# Fitting a minibinder to the chaperone FliS

The surface covered by the binder was a mostly helical face of FliS, a flagellar secretion chaperone from Vibrio breoganii, with nonpolar side chains set among polar and charged ones. The binder had 67 residues and three helices.

Target sequence: MLLSQFESGQDAYTKTQVEGVTSVSSPIECSAMVHQKIVDELNVLVEAIKDQDIKLKTVKSQRVIELIAGLDATLDLDAGDLVVTLHKLYEHTIQLVSLASIRMDVALITEAQELMDGLMVGWEGAMNNAQSQKPVGI

Starting binder: MSLFYEIDKSKDDPEFLRFLLRAFENAYEHLKRMLKKDPENKEKRIELIEELSGAMKEIRELLKKNQ

Structure prediction before any mutation:
Amino acid sequence: MLLSQFESGQDAYTKTQVEGVTSVSSPIECSAMVHQKIVDELNVLVEAIKDQDIKLKTVKSQRVIELIAGLDATLDLDAGDLVVTLHKLYEHTIQLVSLASIRMDVALITEAQELMDGLMVGWEGAMNNAQSQKPVGI
Amino acid sequence: MSLFYEIDKSKDDPEFLRFLLRAFENAYEHLKRMLKKDPENKEKRIELIEELSGAMKEIRELLKKNQ
Repeated sequence: MLLSQFESGQDAYTKTQVEGVTSVSSPIECSAMVHQKIVDELNVLVEAIKDQDIKLKTVKSQRVIELIAGLDATLDLDAGDLVVTLHKLYEHTIQLVSLASIRMDVALITEAQELMDGLMVGWEGAMNNAQSQKPVGI
Repeated sequence: MSLFYEIDKSKDDPEFLRFLLRAFENAYEHLKRMLKKDPENKEKRIELIEELSGAMKEIRELLKKNQ
């Protein structure tokens, strides 16, 4: 009962946050927020590795992999070569996180962070440009 | 979330193609730097660099066609 209540509460809370973002903004903003979440979790993973906190490292590496795999699962690989390129970047990032967790190697996590930051900057740039193109009083 | 919808739509949206190009350029430059610093996992990085180079070329051609 109590454990089930916690999981339901967390799921509903997470779903509400995502729906709130999409109701205010475009799918581009939703994608950017998911990439930002991955970067935030990678920051926690870096600290867990530095602290040699094996339990936290294992939990956070799995969480990051699940988030990236979730983005990867939304891709329609028949849509074109650009989508295949994104898939390969996500696949590589998952491999980096997996290897970093096994080796306790912060540099591999930093590489994963830089790849996700690069994608996030691209998505954020699209979001900012769409907002600046809206008329303001004319 | 619908990431594939954004990419499919971007083929007709030059502003989005420009930002996607920037994202791929960032990843490309990072992977090239990592080839110099860390030879381990080299084959995967080279494969991605080649894929990114092709993707960036495709985006640049799409942007020329829309101008």

All structures and outcomes here were predictions, with no experimental measurement behind them. Each round made a few swaps in the reference, the best design up to that point. Residues belong to the binder unless marked as the target's.

## Round 1

Met1Thr+Leu20Phe+Phe24Ile was predicted to bind more loosely than the reference. Met1 had no lasting contact, but in helix 2 Leu20 had rested on target Leu82, and Phe24 on target Thr85, Leu86 and Leu89. The variant could not be placed reliably, so its contacts were unknown. Reshaping two neighbouring nonpolar side chains may have spoiled their fit.

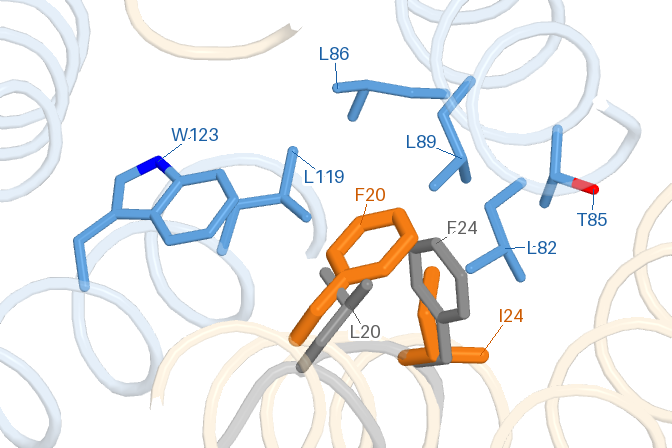
Phe24Ile and Leu20Phe near target Leu82, Thr85, Leu86 and Leu89, with old side chains gray, new ones orange and target residues blue. Only one of the repeated predictions is pictured each time, with dashes for its possible hydrogen bonds; the text follows the consensus of the predictions, so the two can differ.

## Round 2

With Leu48Ile+Ile59Trp present, the binder's hold was expected to loosen. In helix 3, Leu48 had lain against target Lys88 and His92, and Ile59 against target Leu82. No trustworthy pose emerged. Isoleucine branches closer to the backbone than leucine, and tryptophan is much bulkier than either, so either swap could have disturbed the packing.

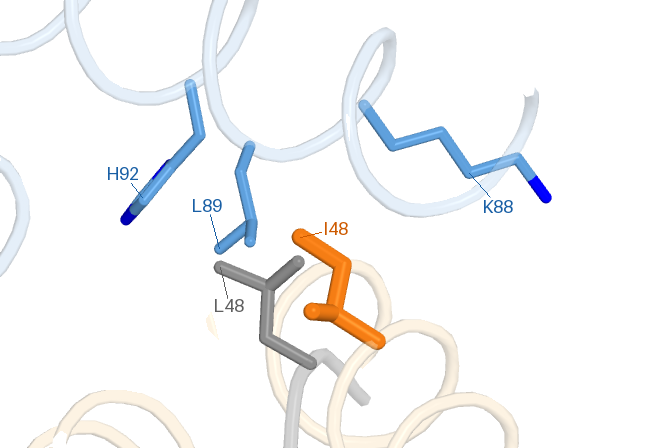
Leu48Ile beside target Lys88, Leu89 and His92.

## Round 3

For Ala23Arg+Asn41Tyr, binding was expected to decrease. Ala23 in helix 2 had sat against target Leu119, while Asn41, in a loop, only grazed target Leu96. The variant's position was again uncertain. A long, charged arginine plausibly fitted badly where a methyl group had met a leucine, though the tyrosine may also have mattered.

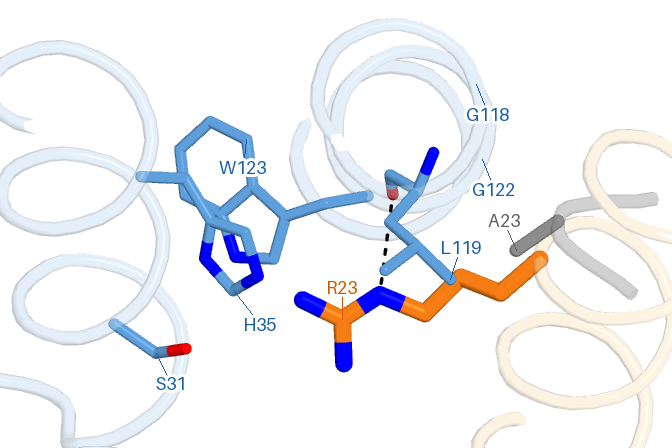
Ala23Arg near target Gly118, Leu119, Gly122 and Trp123.

## Round 4

Leu3Ile+Phe4Val+Glu15Pro came out about level with the reference in the prediction, and was not kept. In helix 1, position 3 traded faint contacts with target Ser31 and Leu71 for faint ones with target Thr74 and Leu75. Position 4 moved from target Thr74 to target Asp76, and position 15 brushed target Asn129 as before. These looked like roughly even exchanges.

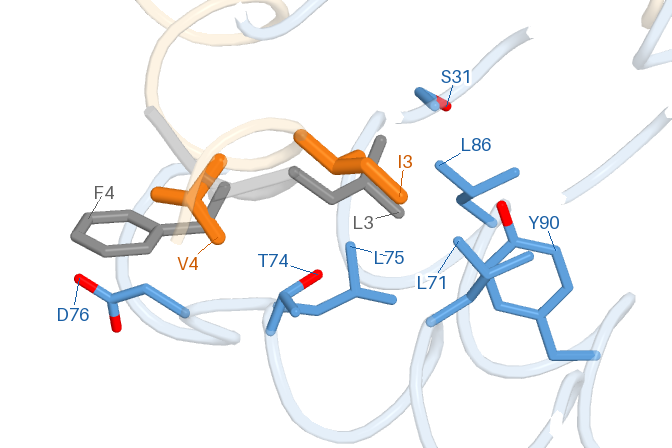
Leu3Ile and Phe4Val near target Ser31, Leu71, Thr74, Leu75 and Asp76.

## Round 5

Predicted affinity for Phe4Val+Phe16Ala+His30Thr was improved, and all three swaps entered the reference. Val4 met target Leu75, Asp76 and Val83, where the phenylalanine had met target Thr74. Ala16 gave up target Ile28 and Trp123. Thr30 lost target Glu111 but kept target Leu115 and a hydrogen bond to target Glu114.

Elsewhere, Phe24 left target Leu86 and Leu31 left target Leu115. Smaller side chains may have let the binder settle differently, but Phe4Val had brought no gain with its round 4 partners, so the credit belonged to the set.

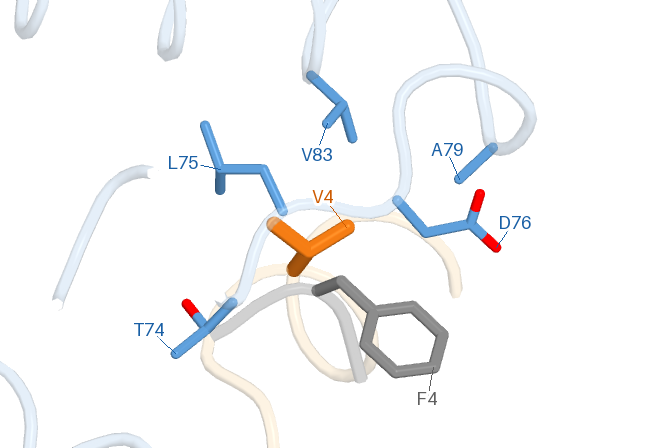
Phe4Val beside target Thr74, Leu75, Asp76 and Val83.

## Round 6

Ala23Pro+Glu40Lys was predicted to bind less tightly than the reference. Pro23 kept target Leu119 and added target Gly122, but proline lacks the backbone NH that a helix needs. In the loop, Glu40 had formed a salt bridge with target Arg103, and lysine put a like charge there instead. Some contacts formed elsewhere, while Phe24 lost target Leu89 and Thr30 lost its hydrogen bond. Helix strain and repulsion were both plausible causes.

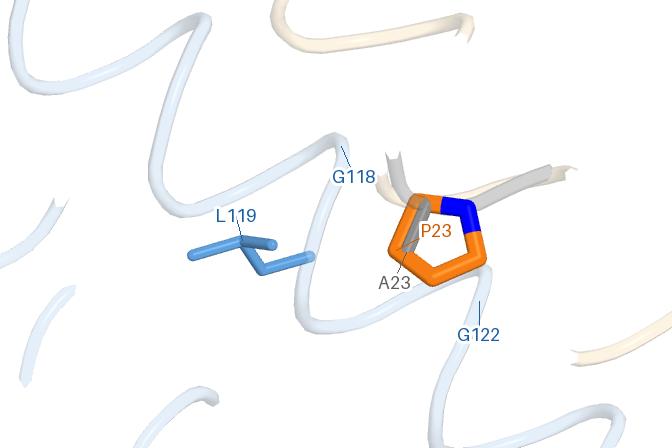
Ala23Pro beside target Gly118, Leu119 and Gly122.

## Round 7

With Phe24Ile+Glu58Ile present, the modelled hold loosened sharply. Phe24 had covered target Thr85 and Leu89. Glu58, in helix 3, had touched target Leu82 while lying near the like charge of target Asp81. Removing that charge might have seemed helpful, yet no dependable pose was found. Phe24Ile had now appeared in two losing sets, suggesting that isoleucine could not replace the ring.

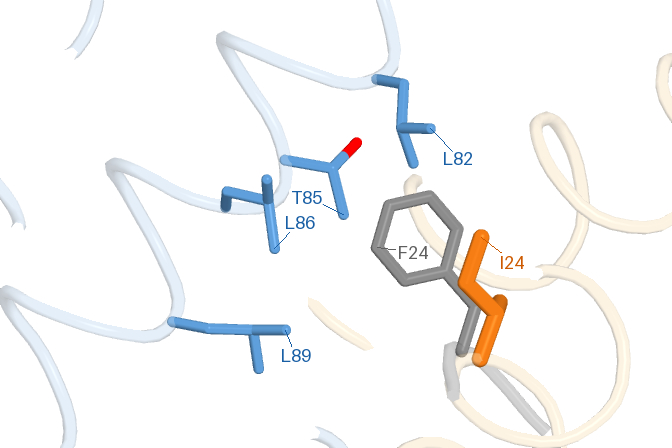
Phe24Ile near target Leu82, Thr85, Leu86 and Leu89.

## Round 8

For Val4Asn+Phe19Ala+Lys44Tyr, binding was expected to stay about level, so the reference stood. Asn4 lost target Val83 but hydrogen-bonded to the backbone of target Thr74 and Asp76. Ala19 gave up nearly all of the ring's contact with target Gly122, Gly125 and Ala126. Tyr44 leaned on target Gln95, which the lysine had only skimmed. Gains and losses may have cancelled.

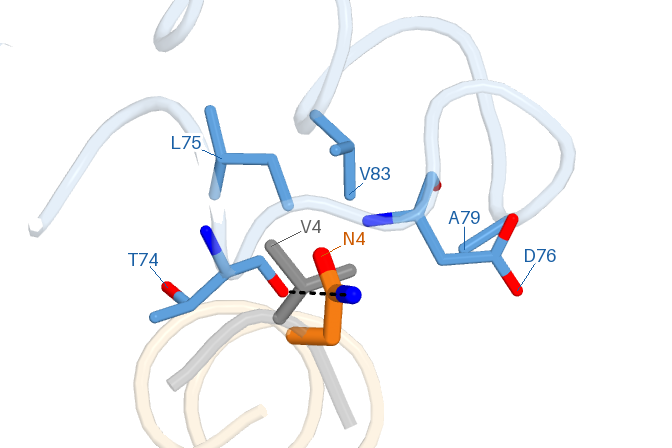
Val4Asn beside target Thr74, Leu75, Asp76 and Val83.

## Round 9

Val4Ile+Glu15His came out roughly even with the reference in the model, and was set aside. Ile4 retained target Leu75 but lost target Asp76 and Val83, and His15 grazed target Asn129 as the glutamate had. The binder also shifted on the target, so the contact changes could not be laid on the extra carbon alone.

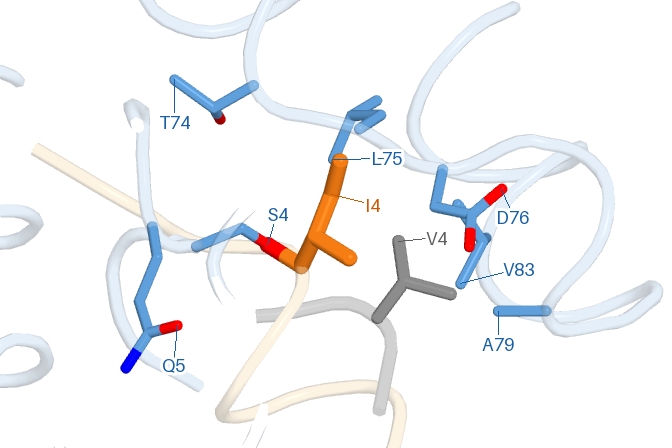
Val4Ile near target Leu75, Asp76 and Val83.

## Round 10

Predicted affinity for Leu3Pro+Asp8Glu+Asn41Arg rose, and this became the reference. Leu3 had pressed against target Ser31 and Trp123, which Pro3 touched only lightly; proline is usually tolerated at the start of a helix. Position 8 went from brushing target Ala79 to lying near the like charge of target Asp76.

Arg41 hydrogen-bonded to target His92 and Gln95, whereas the shorter asparagine had merely grazed target Leu96 and Leu99. That added reach was the likeliest benefit, although it was not tested alone.

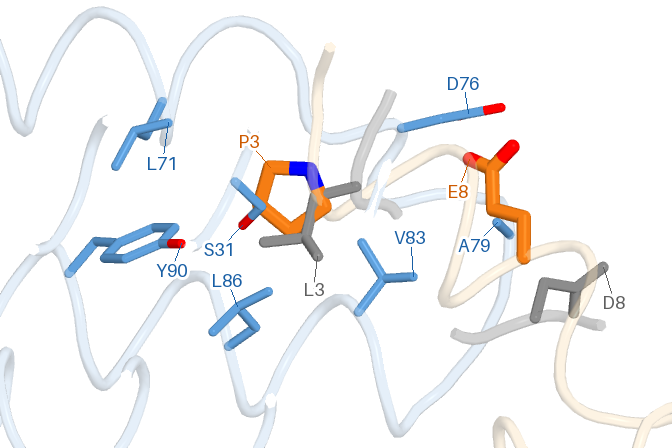
Leu3Pro and Asp8Glu near target Ser31, Leu71, Asp76 and Ala79.

## Round 11

Met1Leu+Phe24Tyr+Ala27Leu was predicted to bind far more loosely than the reference. Met1 had touched target Cys30, Phe24 target Thr85 and Leu89, and Ala27 that same leucine. The variant had no reliable placement. An added hydroxyl and a larger neighbour may have crowded a closely fitted nonpolar patch.

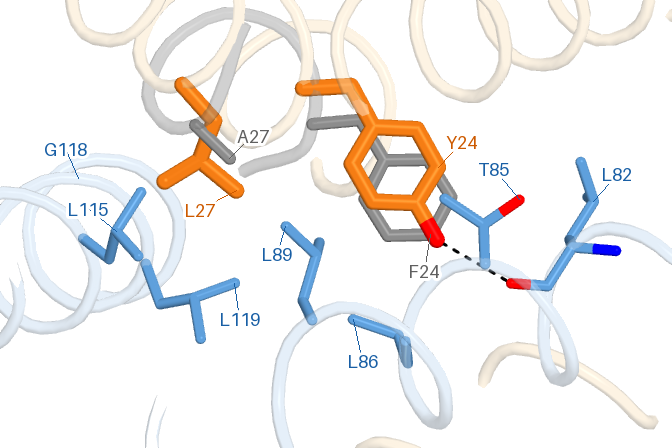
Phe24Tyr and Ala27Leu near target Thr85, Leu89, Leu115 and Leu119.

## Round 12

With Phe19Tyr+Met34Leu present, the hold was expected to remain much the same, and neither swap was kept. Phe19 had rested on target Ala126; tyrosine also reached target Gly122 and Gly125 and hydrogen-bonded to target Asn129. Leu34 met target Glu111 as methionine had, and Arg41 gained target Leu96. The contacts did not explain why these additions brought no gain.

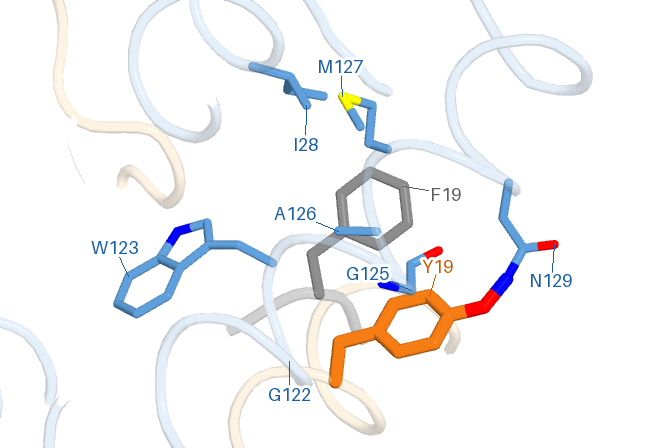
Phe19Tyr beside target Gly122, Gly125, Ala126 and Asn129.

## Round 13

For Ser2Asp+Glu40His+Leu52Tyr, binding was expected to fall steeply. Asp2 lost the serine's contact with target Thr74, and His40 lost the salt bridge to target Arg103. In helix 3, Tyr52 kept the leucine's partners, target Thr85 and Leu89, and hydrogen-bonded to that threonine's backbone. However, Phe24 and Leu48 both came away from target Leu89. The new bond apparently could not offset the lost charge pair and packing.

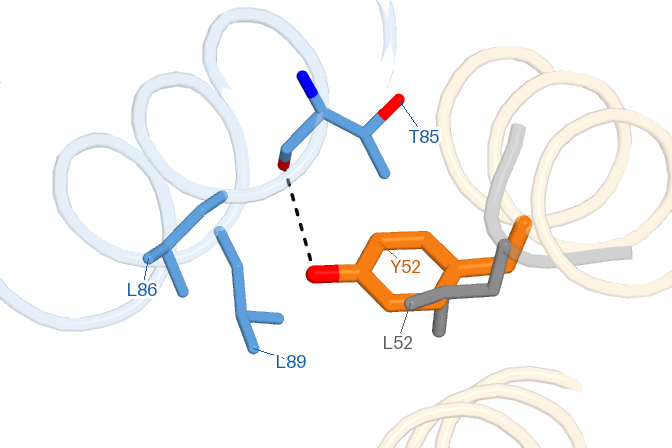
Leu52Tyr beside target Thr85, Leu86 and Leu89.

## Round 14

Arg33Gln+Leu52Asn+Ile59Val came out behind the reference in the prediction. Gln33, in helix 2, gave up the arginine's salt bridge to target Glu114. Asn52 kept target Leu89 but lost target Thr85, while Val59 still touched target Leu82. Leu48 again left target Leu89. The missing charge and a polar amide on a nonpolar patch could each have contributed.

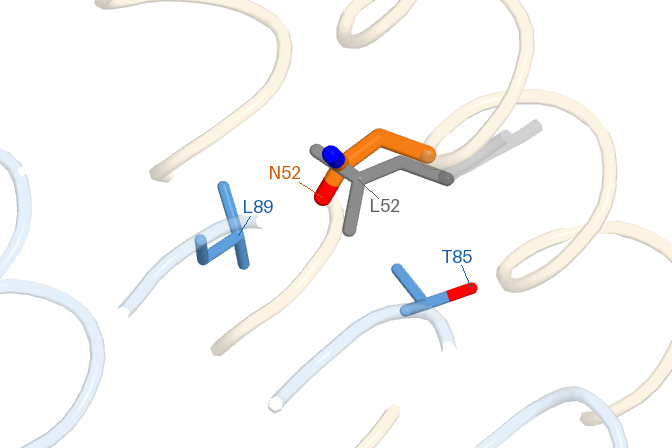
Leu52Asn beside target Thr85 and Leu89.

## Round 15

Predicted affinity for Arg22Lys+Arg33Val+Arg41Gln was reduced. Position 22 lost only faint contacts with target Gly122 and Gly125. Val33 could not pair with target Glu114, and Gln41 lost the hydrogen bonds to target His92 and Gln95. Both sets that removed Arg33 had fared worse, consistent with a useful salt bridge.

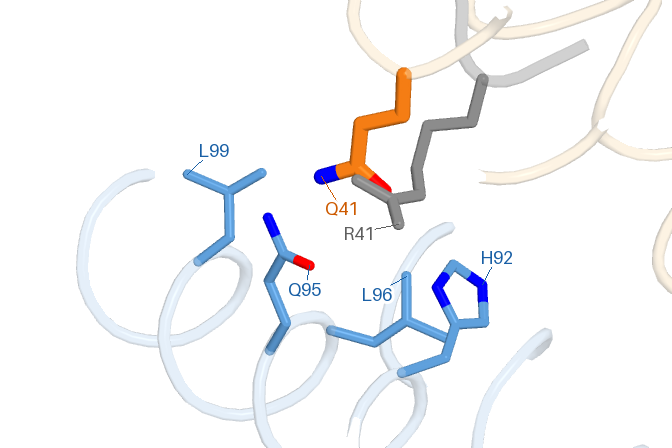
Arg41Gln near target His92, Gln95, Leu96 and Leu99.

## Round 16

Tyr5Thr+Glu15Pro was predicted to bind more tightly, and became the reference. Tyr5 had made no lasting contact, whereas Thr5 lay against target Asp76 and hydrogen-bonded to its backbone. Nearby, Ser2 gained target Leu75, Pro3 target Ile28 and Val4 target Leu82, while Ile7 left target Leu82 and Val83.

Position 15 stayed clear of the target. Threonine therefore seemed the more direct contributor, though proline might have steadied the start of helix 2.

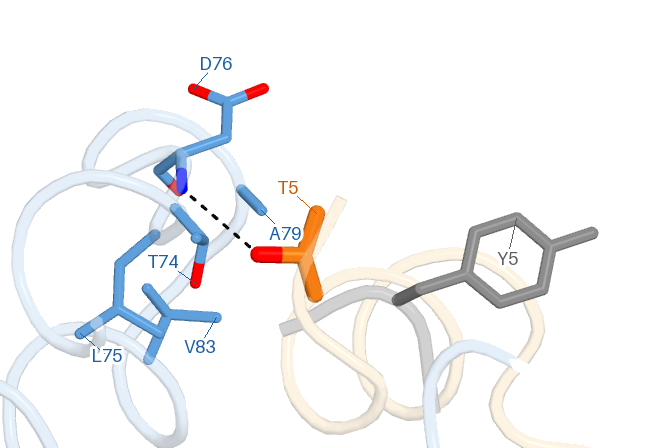
Tyr5Thr near target Thr74, Leu75 and Asp76, with the old binder laid onto the new pose.

## Round 17

With Asp38Glu+Leu52Phe present, the hold was expected to tighten, and both swaps were kept. The longer Glu38, in the loop, settled against target Leu108, which aspartate had only skimmed, despite nearing the like charge of target Asp105. Phe52 kept target Thr85 and Leu89. Glu40 gained target Leu99 and Arg41 engaged target His92, while Phe24 left target Leu89 and Ile7 and Leu20 each shed a contact.

Phenylalanine may have filled the patch without the polar group of tyrosine or asparagine, but each had arrived with different companion swaps.

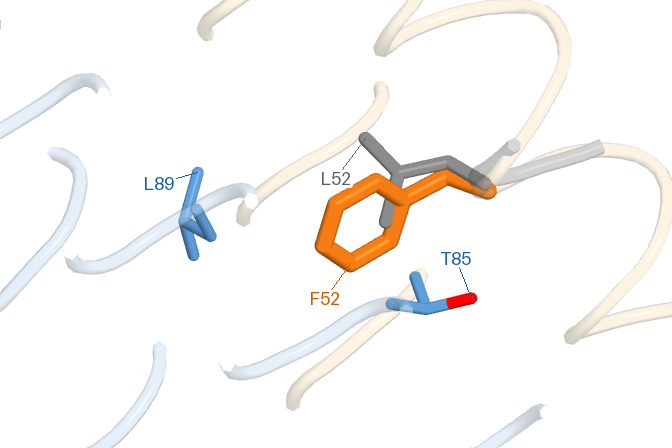
Leu52Phe beside target Thr85 and Leu89.

## The best design and what the target favored

The round 17 design was the best overall. It was predicted to bind far better than the start, with a confidently modelled interface.

Final binder: MSPVTEIEKSKDDPPALRFLLRAFENAYETLKRMLKKEPERKEKRIELIEEFSGAMKEIRELLKKNQ

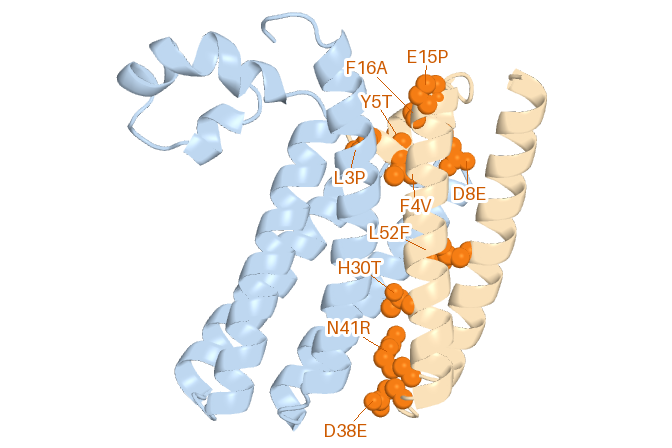
The whole final complex, with the target pale blue, the binder pale orange and side chains that differ from the start as orange spheres.

The predictions favored a nonpolar centre: Phe24 and Phe52 over target Thr85, with Phe52 also on target Leu89, flanked by Leu48 and Ile59, and a small Ala23 against target Leu119. In helix 1 they favored compact Pro3 and Val4 against target Trp123 and its nonpolar neighbours, with Thr5 and Glu8 bonding to target backbone at Asp76 and from Asp81 to Val83, respectively.

Around the rim they favored complementary charges, notably Glu40 with target Arg103 and Arg33 with target Glu114, along with a long hydrogen-bond donor, Arg41, at target His92. Positions 4, 15 and 19 appeared fairly tolerant.

Since swaps always came in sets, the cautions remained inferences. The predictions argued against replacing Phe24, putting arginine or proline at 23, placing polar groups at 52, and breaking the salt bridges at 33 and 40.